# Antibody Fv design against TusB

The target is protein TusB from Marinomonas: MQLHQLNQHTYSETIEETWRHSLQKGDALVLIEEAILRTIHQKKMLKSLIEKQGISLYYLQADAQAYGLTPDIGCALDDTQWVGITLRADSNISW

The starting Fv, with VH and VL each numbered sequentially: VH: EVQLVESGGGLVKPGGSLRLSCAASGFTLSDYEMHWVRQTPEKRLEWVATIMKKLDYTYFPDSVKGRFTISRDNAKNSLYLQMNSLRAEDTAVYYCARALPYSSRTNAYALDVWGQGTTVTVSS VL: DIVMTQTPLSLSVTPGQPASISCKSSQRINPNYPFISLNWYLQKPGQSPQLLIYYISNRASGVPDRFSGSGSGTDFTLKISRVEAEDVGVYYCMQDFVVQLTFGGGTKVEIK

In silico complex, binder last:
């Protein structure tokens, strides 16, 4: 299982295409920093990743709170849990 | 044959220290996330320590944080629990347990191998 | 902290009859994201705990098919379709949410 971390609302078109095509069934996607906004603006795409591609979605609770958001998609992680999922993953990719 | 064997339990006074050992056989201990779980006299199971396979990163519940440390010696294929500032409520049977990831989708874990336990009694 | 509440505390069953054990979490285990491990353990008399069910409903290796797990949200159930003498012991549910391990209080199963 690979853990992918996104930290921007939207990357350049090339990078957006690349990270989406790098996902494999069973991988995890973690939204941090500005990427939290994707739970509002890109919710349909995120639901498709979860439901159709078998991707697990997480977000950092502290960052959601900083944006005043309470996402209804994905699994909230505190800082300790964020470290834990990073250490349990076989490999990590920060985009 | 996969096996975990705990040792080092005994009687100790409050405020004392004790070191538990867990010898692993049939597998390489450093390839796995390992835990200590204790069973109180009331038969409640309580998690008390974790060591991750990556970076030997450690986790503890608040009830033992700062008093207990977990470590391993890969050359001896052994896991350790150092218990300091012991209290009466630390009285329990202490088990070491191996965690196995069984789902690549969720990276979810189960404790698939347990030792026989070693008894720690903290009493005046 | 998450609290796992098991009911009943004990259960006396005639051999060959079904048994059902409930485990309730104080926090929702998300049914849309199977990211949280909800496991069941059996501790037979004089033995260490052993893994029975992992990830809500999957039997561990060597576990008979008379054992089944189910549930979602906050409510989880272990069922034994026909209790046998070897099934006596204390059953524990356990939640693992990224290295936060919490056990239920246990349910003692006896043969009458």
């Amino acid at each position: 299982m690979q853990l992918h971390q996104l930290n921007q609302h939207t990357y350049s078109e090339t990078i957006e295409e690349t990270w989406r095509h790098s996902l494999q069934k069973g991988d995890a996607l973690v939204l941090i920093e500005e990427a939290i906004l994707r739970t509002i603006h890109q919710k349909k795409m995120l639901k498709s990743l979860i439901e159709k591609q078998g991707i697990s979605l997480y977000y950092l609770q502290a960052d959601a709170q900083a944006y005043g958001l309470t996402p209804d998609i994905g699994c909230a992680l505190d800082d300790t849990q964020w470290v834990g999922i990073t250490l349990r993953a076989d490999s990590n990719i920060s985009w | 044959e996969v096996q975990l064997v705990e040792s080092g339990g005994g009687l100790v006074k409050p405020g004392g220290s004790l070191r538990l050992s867990c010898a692993a056989s049939g597998f390489t201990l450093s390839d796995y996330e390992m835990h200590w779980v204790r069973q109180t006299p009331e038969k409640r199971l309580e998690w008390v320590a974790t060591i991750m396979k990556k970076l030997d990163y450690t986790y503890f519940p608040d009830s033992v944080k700062g008093r207990f440390t977990i470590s391993r010696d890969n050359a001896k294929n052994s896991l350790y629990l150092q218990m300091n500032s012991l209290r009466a409520e630390d009285t329990a049977v202490y088990y070491c347990a191996r965690a196995l990831p069984y789902s690549s989708r969720t990276n979810a874990y189960a404790l698939d191998v347990w030792g026989q336990g070693t008894t720690v009694t903290v009493s005046s | 902290d998450i609290v796992m509440t098991q009911t009943p505390l004990s259960l006396s069953v005639t051999p060959g009859q079904p048994a059902s054990i409930s485990c309730k979490s104080s926090q929702r285990i998300n049914p849309n994201y199977p990211f949280i491990s909800l496991n069941w353990y059996l501790q037979k008399p004089g033995q260490s705990p052993q893994l029975l069910i992992y990830y809500i409903s999957n039997r561990a290796s060597g576990v008979p098919d008379r054992f089944s797990g189910s549930g979602s949200g906050t409510d989880f159930t272990l069922k034994i379709s026909r209790v046998e003498a070897e099934d006596v012991g204390v059953y524990y549910c356990m939640q693992d949410f990224v290295v936060q391990l919490t056990f239920g209080g246990g349910t003692k199963v006896e043969i009458k």

All structures and effects described here are computed predictions, not measurements, and real binding may differ.

## CDR-H2 and the VL loops

Step 1 puts serine in place of VH Leu55, proline in place of VH Tyr57, histidine in place of VL Tyr33 and methionine in place of VL Phe97. What this produces is far weaker predicted binding than the starting design, which remains the template (the best design so far). The original VH pair covers target Leu87, while the VL rings lie around target Gly74 and Cys75. Losing hydrophobic cover may be to blame, but the variant cannot be placed reliably.

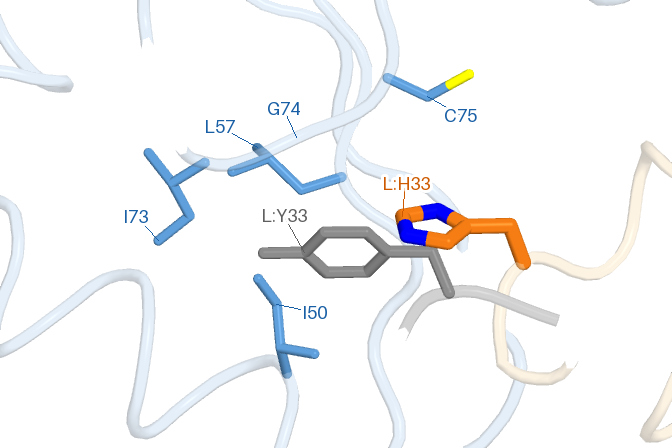
Histidine (orange) in place of VL Tyr33 (gray), overlaid on the template's pose, with target Ile50, Gly74 and Cys75 in blue. Throughout, dashed lines are the polar contacts of just the one model drawn; the text counts only contacts that most of the models share.

In step 2, arginine in place of VH Lys54, serine in place of VH Asn107, leucine in place of VL Phe97 and proline in place of VL Gln100 are expected to leave the Fv binding far less tightly. In the template, VH Lys54 hydrogen-bonds to the backbone of target Ala89 and Asp90, VH Asn107 meets target Met1 and Arg88, and both VL residues touch target Gln81. No dependable pose shows which change matters.

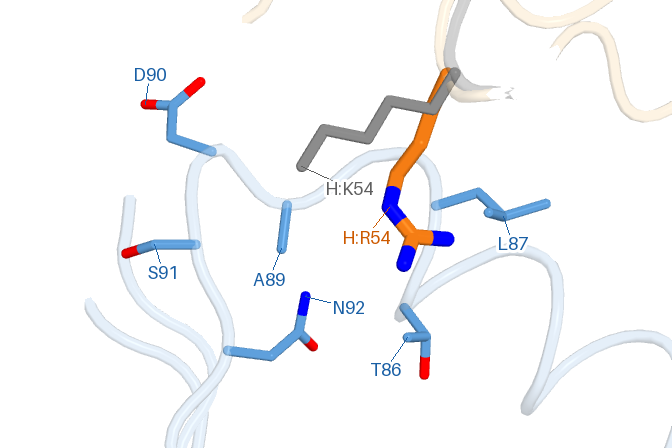
Arginine in place of VH Lys54, overlaid on the template's pose near target Leu87, Ala89 and Asp90.

For step 3, consider valine in place of VH Met52, serine in place of VH Tyr59, threonine in place of VL Phe35 and glutamine in place of VL Phe97. Predicted affinity falls sharply, and the pose is uncertain. Large side chains that rest against target Leu87, Thr80, Tyr58 and Cys75, respectively, all become smaller, which plausibly removes too much packing.

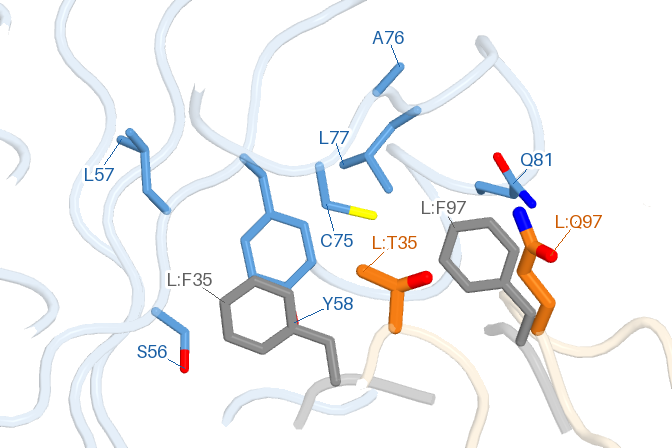
Threonine in place of VL Phe35 and glutamine in place of VL Phe97, overlaid on the template's pose near target Tyr58, Cys75 and Gln81.

Step 4 brings leucine in place of VH Arg105, aspartate in place of VL Asn30, leucine in place of VL Phe97 and isoleucine in place of VL Val99. The result is weaker predicted binding. VH Leu105 settles against target Gly26 and VL Ile99 against target Gly84 and Arg88. However, VL Leu97 trades the ring's packing for a backbone hydrogen bond to target Gln81, and VH Leu55 leaves target Leu87. These losses may outweigh the gains.

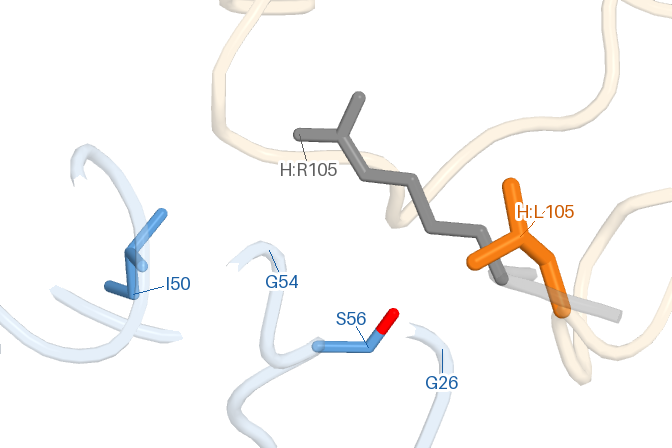
Leucine in place of VH Arg105, with target Gly26 and Gly54.

## CDR-L1 beside target Gly74 and Cys75

In step 5, phenylalanine in place of VL Tyr33 is expected to leave the Fv binding about as tightly, and the template stands. The hydrogen bond to the backbone of target Gly74 disappears, and the ring exchanges target Ile50, Ile73 and Gly74 for Cys75. The hydroxyl therefore seems to add little.

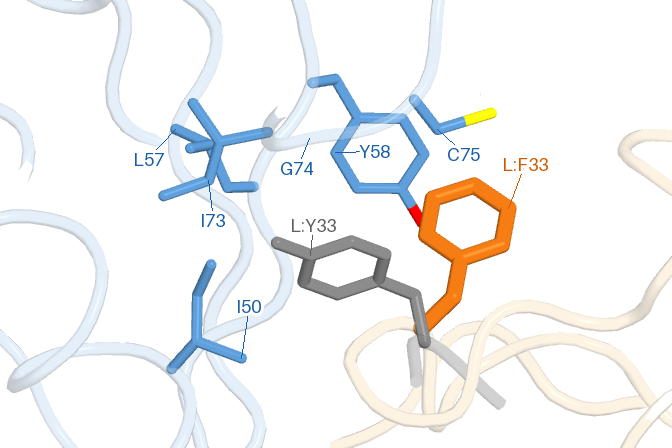
Phenylalanine in place of VL Tyr33, with target Ile50, Ile73, Gly74 and Cys75.

For step 6, consider serine in place of VH Arg105, tyrosine in place of both VH Asn107 and VL Phe97, and phenylalanine in place of VL Tyr33. Predicted affinity is essentially unchanged, and nothing is kept. VL Tyr97 hydrogen-bonds to the backbone of target Ala76, and VL Phe35 reaches target Arg88 and Ala89, while VH position 107 loses target Met1 and Arg88. The changes may cancel.

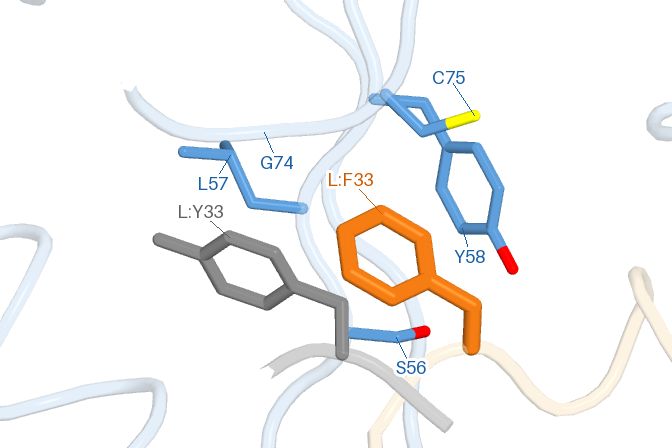
Phenylalanine in place of VL Tyr33, with the template overlaid on the new pose near target Leu57, Tyr58 and Cys75.

## CDR-L3 and target Asp78 to Gln81

Step 7 puts phenylalanine in place of both VH Tyr57 and VH Tyr109, alanine in place of VL Pro34 and tyrosine in place of VL Gln100. What this produces is tighter predicted binding, and the variant becomes the template. The VH rings keep their partners, target Val83, Leu87 and Arg88. VL Ala34 forms backbone hydrogen bonds with target Ser56 and Tyr58, plausibly helped by the amide hydrogen that proline lacks. VL Tyr100 retains target Gln81, extends over Asp78 and Thr80, and hydrogen-bonds to Asp78. The VL replacements look the likelier contributors, though neither is tested alone.

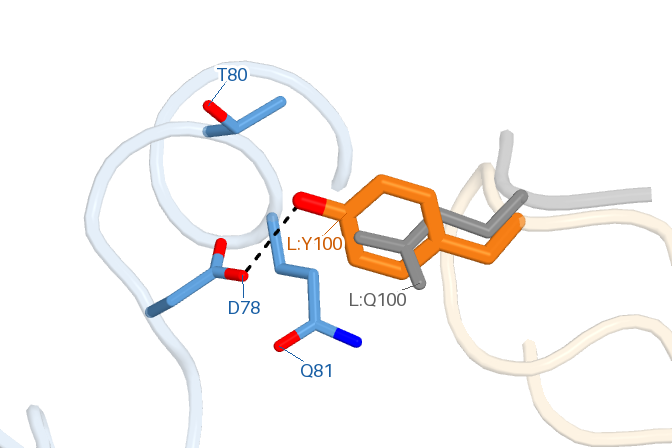
Tyrosine in place of VL Gln100, with target Asp78, Thr80 and Gln81.

In step 8, tyrosine in place of VH Phe57, leucine in place of VH Tyr102, phenylalanine in place of VL Tyr33 and proline in place of VL Tyr100 are predicted to leave binding far weaker. No trustworthy pose emerges. Proline, also present in step 2, is a suspect: it cannot hydrogen-bond to target Asp78 and may distort CDR-L3.

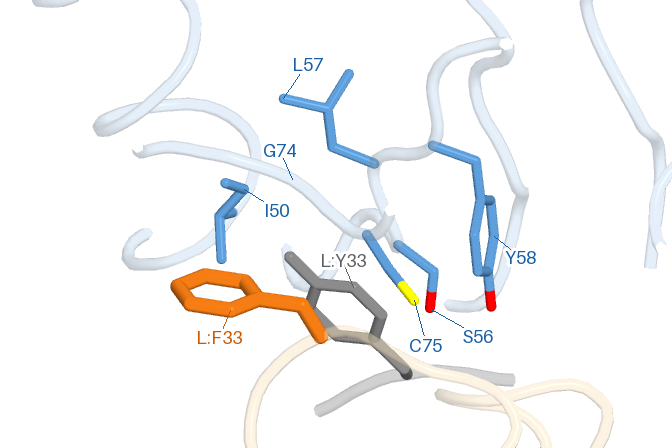
Phenylalanine in place of VL Tyr33, with target Leu57, Tyr58, Gly74 and Cys75.

For step 9, consider tryptophan in place of VL Val98. Relative to the template, modelled affinity is lowered. Valine touches target Leu77 and Gln81. The indole gives up Leu77, spreads to target Met1, Ile85 and Arg88, and hydrogen-bonds to target Tyr58. Meanwhile VL Ala34 loses its backbone bond to target Ser56, suggesting that the bulky ring wins its contacts by displacing CDR-L1.

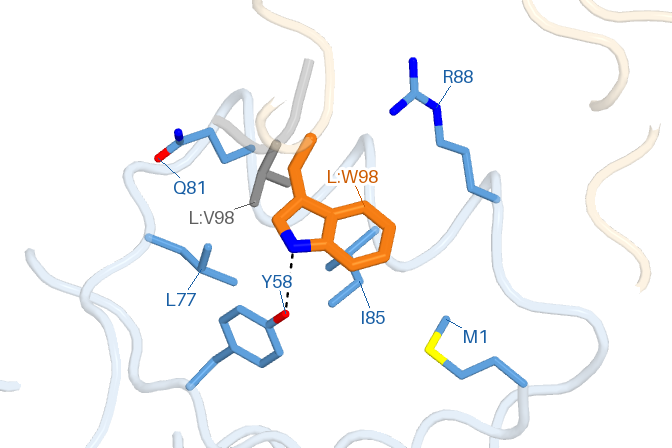
Tryptophan in place of VL Val98, with target Tyr58, Leu77, Gln81 and Ile85.

Step 10 brings leucine in place of VH Met52, threonine in place of VH Phe57, phenylalanine in place of VL Tyr33 and arginine in place of VL Tyr100. It yields weaker predicted binding. VL Arg100 makes a salt bridge with target Asp78 but lacks the ring's packing against target Thr80 and Gln81. Both VH positions now touch only target Leu87. The charge pair apparently cannot repay the lost surface.

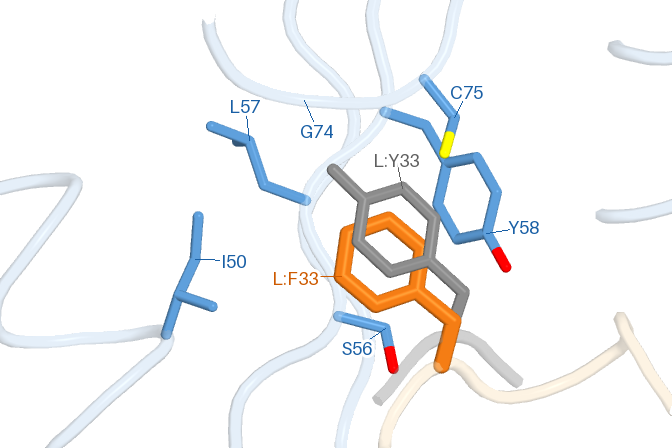
Phenylalanine in place of VL Tyr33, with target Ser56, Tyr58 and Cys75.

In step 11, leucine in place of VH Met52, arginine in place of VH Lys54, phenylalanine in place of VL Tyr33 and serine in place of VL Tyr100 are expected to leave the Fv binding less tightly. VH Arg54 preserves lysine's hydrogen bonds. VL Ser100, presumably too short, makes no lasting contact, and VL Val99 shifts from target Gln81 and Gly84 to Arg88. The vacated patch around target Asp78 is a likely cause.

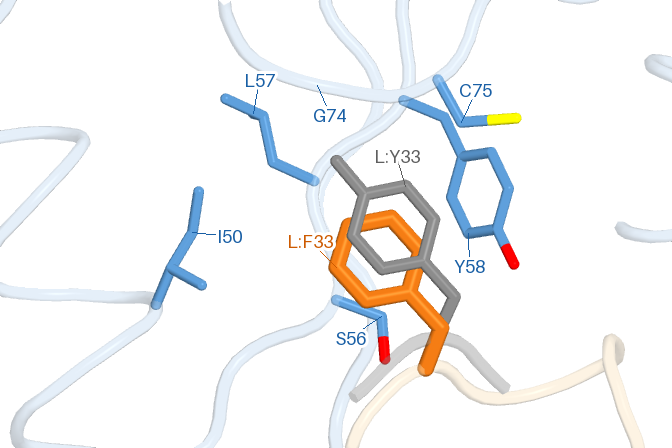
Phenylalanine in place of VL Tyr33, with target Ile50, Ser56, Leu57 and Tyr58.

For step 12, consider arginine in place of VH Lys54, leucine in place of both VH Tyr102 and VL Phe97, and proline in place of VL Tyr100. Predicted affinity drops steeply, with no reliable placement. CDR-L3 gives up the rings that meet target Cys75, Asp78 and Gln81. Proline again accompanies a large loss, though always alongside other replacements.

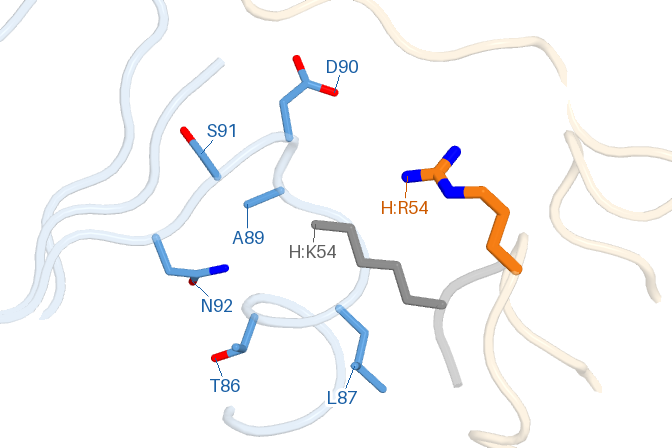
Arginine in place of VH Lys54, overlaid on the template's pose near target Leu87, Ala89 and Asp90.

Step 13 puts isoleucine in place of VH Met52, tyrosine in place of VH Phe109, proline in place of VL Ala34 and arginine in place of VL Tyr100. What follows is far weaker predicted binding. VL Pro34 only grazes target Ser56 and Tyr58, without the backbone bonds, and VL Arg100 again swaps packing for a salt bridge. VH Lys54 also loses target Leu87 and Ala89. Weakening several loops together may explain the size of the drop.

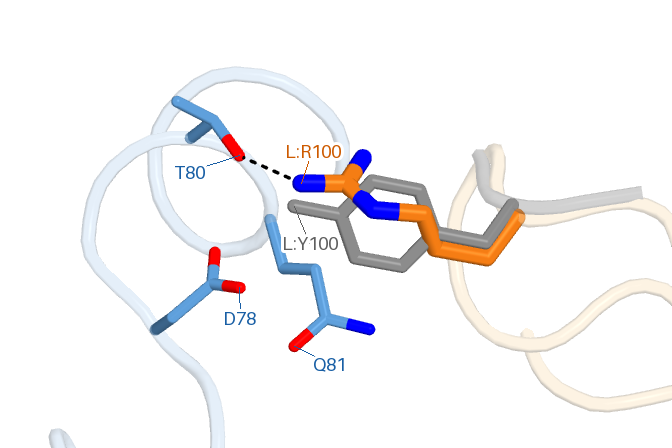
Arginine in place of VL Tyr100, with target Asp78, Thr80 and Gln81.

## The surface around target Tyr58

In step 14, phenylalanine in place of VH Tyr102, tyrosine in place of both VH Phe109 and VL Phe97, and glutamate in place of VL Tyr33 are predicted to loosen binding. The pose shifts: VL Glu33 lies against target Glu51, and VL Ala34 loses its backbone bonds. A carboxylate probably suits the ring's uncharged site by target Tyr58 and Cys75 poorly, and new CDR-H3 contacts do not appear to compensate.

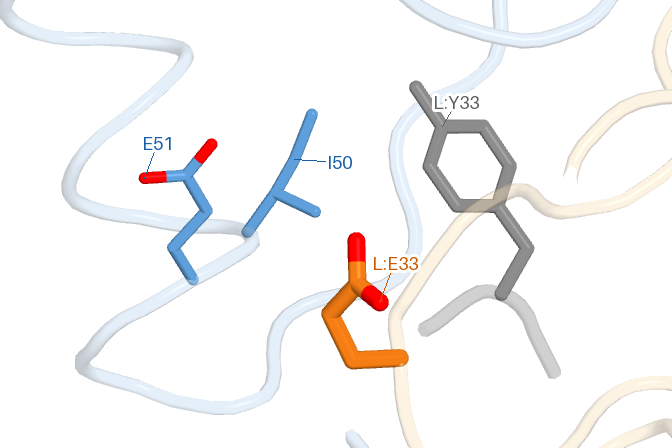
Glutamate in place of VL Tyr33, with the template overlaid on the new pose near target Ile50 and Glu51.

For step 15, consider leucine in place of VL Val98. Modelled affinity is raised, and this becomes the template. Leucine keeps target Leu77 and Gln81 and adds target Tyr58 and Ile85, although VH Tyr59 loses its hydrogen bond to target Gly84. Leucine seems to fill space that valine leaves empty while sparing the CDR-L1 backbone bond that tryptophan disturbs.

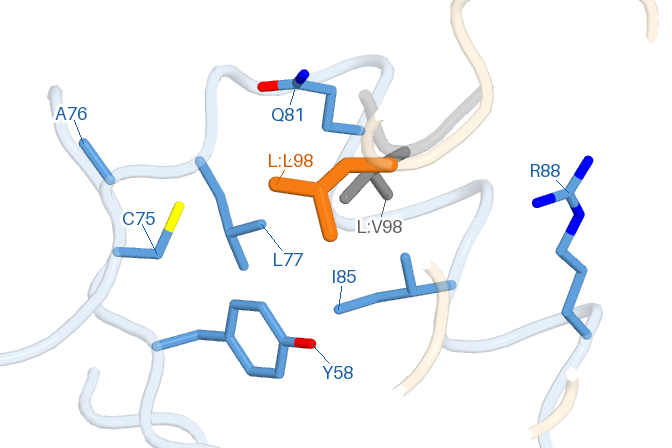
Leucine in place of VL Val98, with target Tyr58, Leu77, Gln81 and Ile85.

Step 16 brings isoleucine in place of VH Met52, tyrosine in place of VH Phe109, phenylalanine in place of VL Tyr33 and valine in place of VL Leu98. This produces weaker predicted binding. VL Val98 falls short of target Tyr58, consistent with step 15. VH Ile52 may contribute too: as in step 13, it misses target Gly84 and Arg88, and VH Lys54 loses its bond to target Ala89.

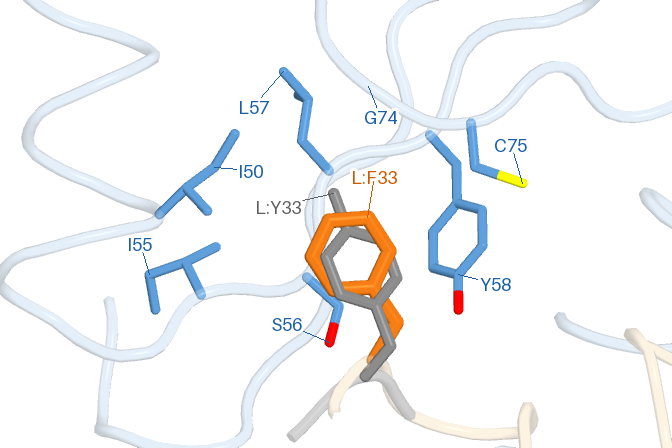
Phenylalanine in place of VL Tyr33, with target Ser56, Leu57, Tyr58 and Cys75.

In step 17, phenylalanine in place of VL Tyr33 is expected to leave the Fv binding about as tightly, so tyrosine stays. The hydrogen bond, now to the backbone of target Leu57, is lost, while the ring keeps target Ser56 and Tyr58 and adds Ile50 and Cys75. Again, the ring seems to matter more than its hydroxyl.

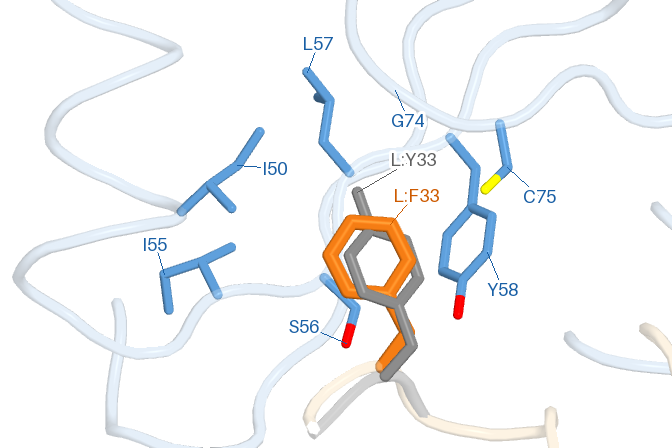
Phenylalanine in place of VL Tyr33, with target Ile50, Ser56, Tyr58 and Cys75.

## The VH loops and target Leu87 to Asp90

For step 18, consider leucine in place of VH Met52, arginine in place of both VH Lys53 and VH Pro101, and threonine in place of VL Ile36. Predicted affinity is raised, and all are kept. VH Arg101 forms a salt bridge with target Asp90, where proline has no stable contact. VH Leu52 holds target Gly84 and Leu87 but releases Arg88, while VH Arg53 and VL Thr36 make no persistent contact. The salt bridge is the likeliest explanation, although no variant isolates it.

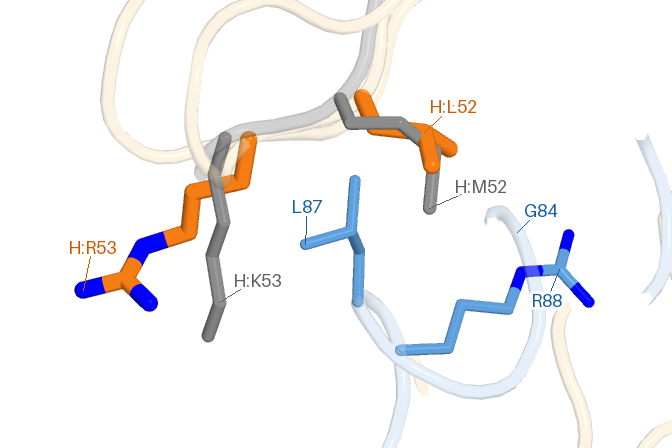
Leucine in place of VH Met52 and arginine in place of VH Lys53, with target Gly84, Leu87 and Arg88.

## What TusB wants from a binder

The best design carries the replacements of steps 7, 15 and 18 and is predicted to bind far more tightly than the start: VH: EVQLVESGGGLVKPGGSLRLSCAASGFTLSDYEMHWVRQTPEKRLEWVATILRKLDFTYFPDSVKGRFTISRDNAKNSLYLQMNSLRAEDTAVYYCARALRYSSRTNAFALDVWGQGTTVTVSS VL: DIVMTQTPLSLSVTPGQPASISCKSSQRINPNYAFTSLNWYLQKPGQSPQLLIYYISNRASGVPDRFSGSGSGTDFTLKISRVEAEDVGVYYCMQDFLVYLTFGGGTKVEIK

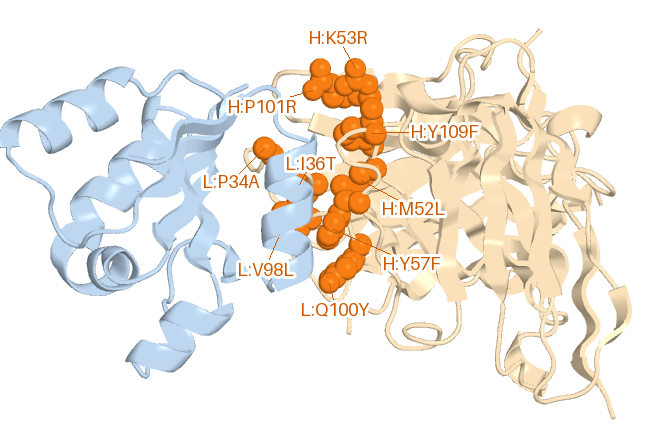
The final complex, with the target pale blue, the Fv pale orange and side chains that differ from the start as orange spheres.

In VL, the predictions favor leucine at 98 over both valine and tryptophan, the clearest preference from single replacements. They accept tyrosine or phenylalanine at 33. Combined replacements support alanine at 34, for backbone bonds to target Ser56 and Tyr58, and tyrosine at 100, which both covers and hydrogen-bonds to target Asp78. VL Phe35 supplies broad packing around target Tyr58 and Ile85.

In VH, the favored design surrounds target Leu87 with hydrophobic residues at 52, 55 and 57, while VH Lys54 bonds to the target backbone. Charges are complementary: VH Glu33 and VL Asp96, neither of them varied, pair with target Arg88, and VH Arg101 pairs with target Asp90.

The predictions disfavor combinations that put proline at VL 34, glutamate at VL 33, proline, serine or arginine at VL 100, or a β-branched residue at VH 52, as well as those that strip several interface rings at once.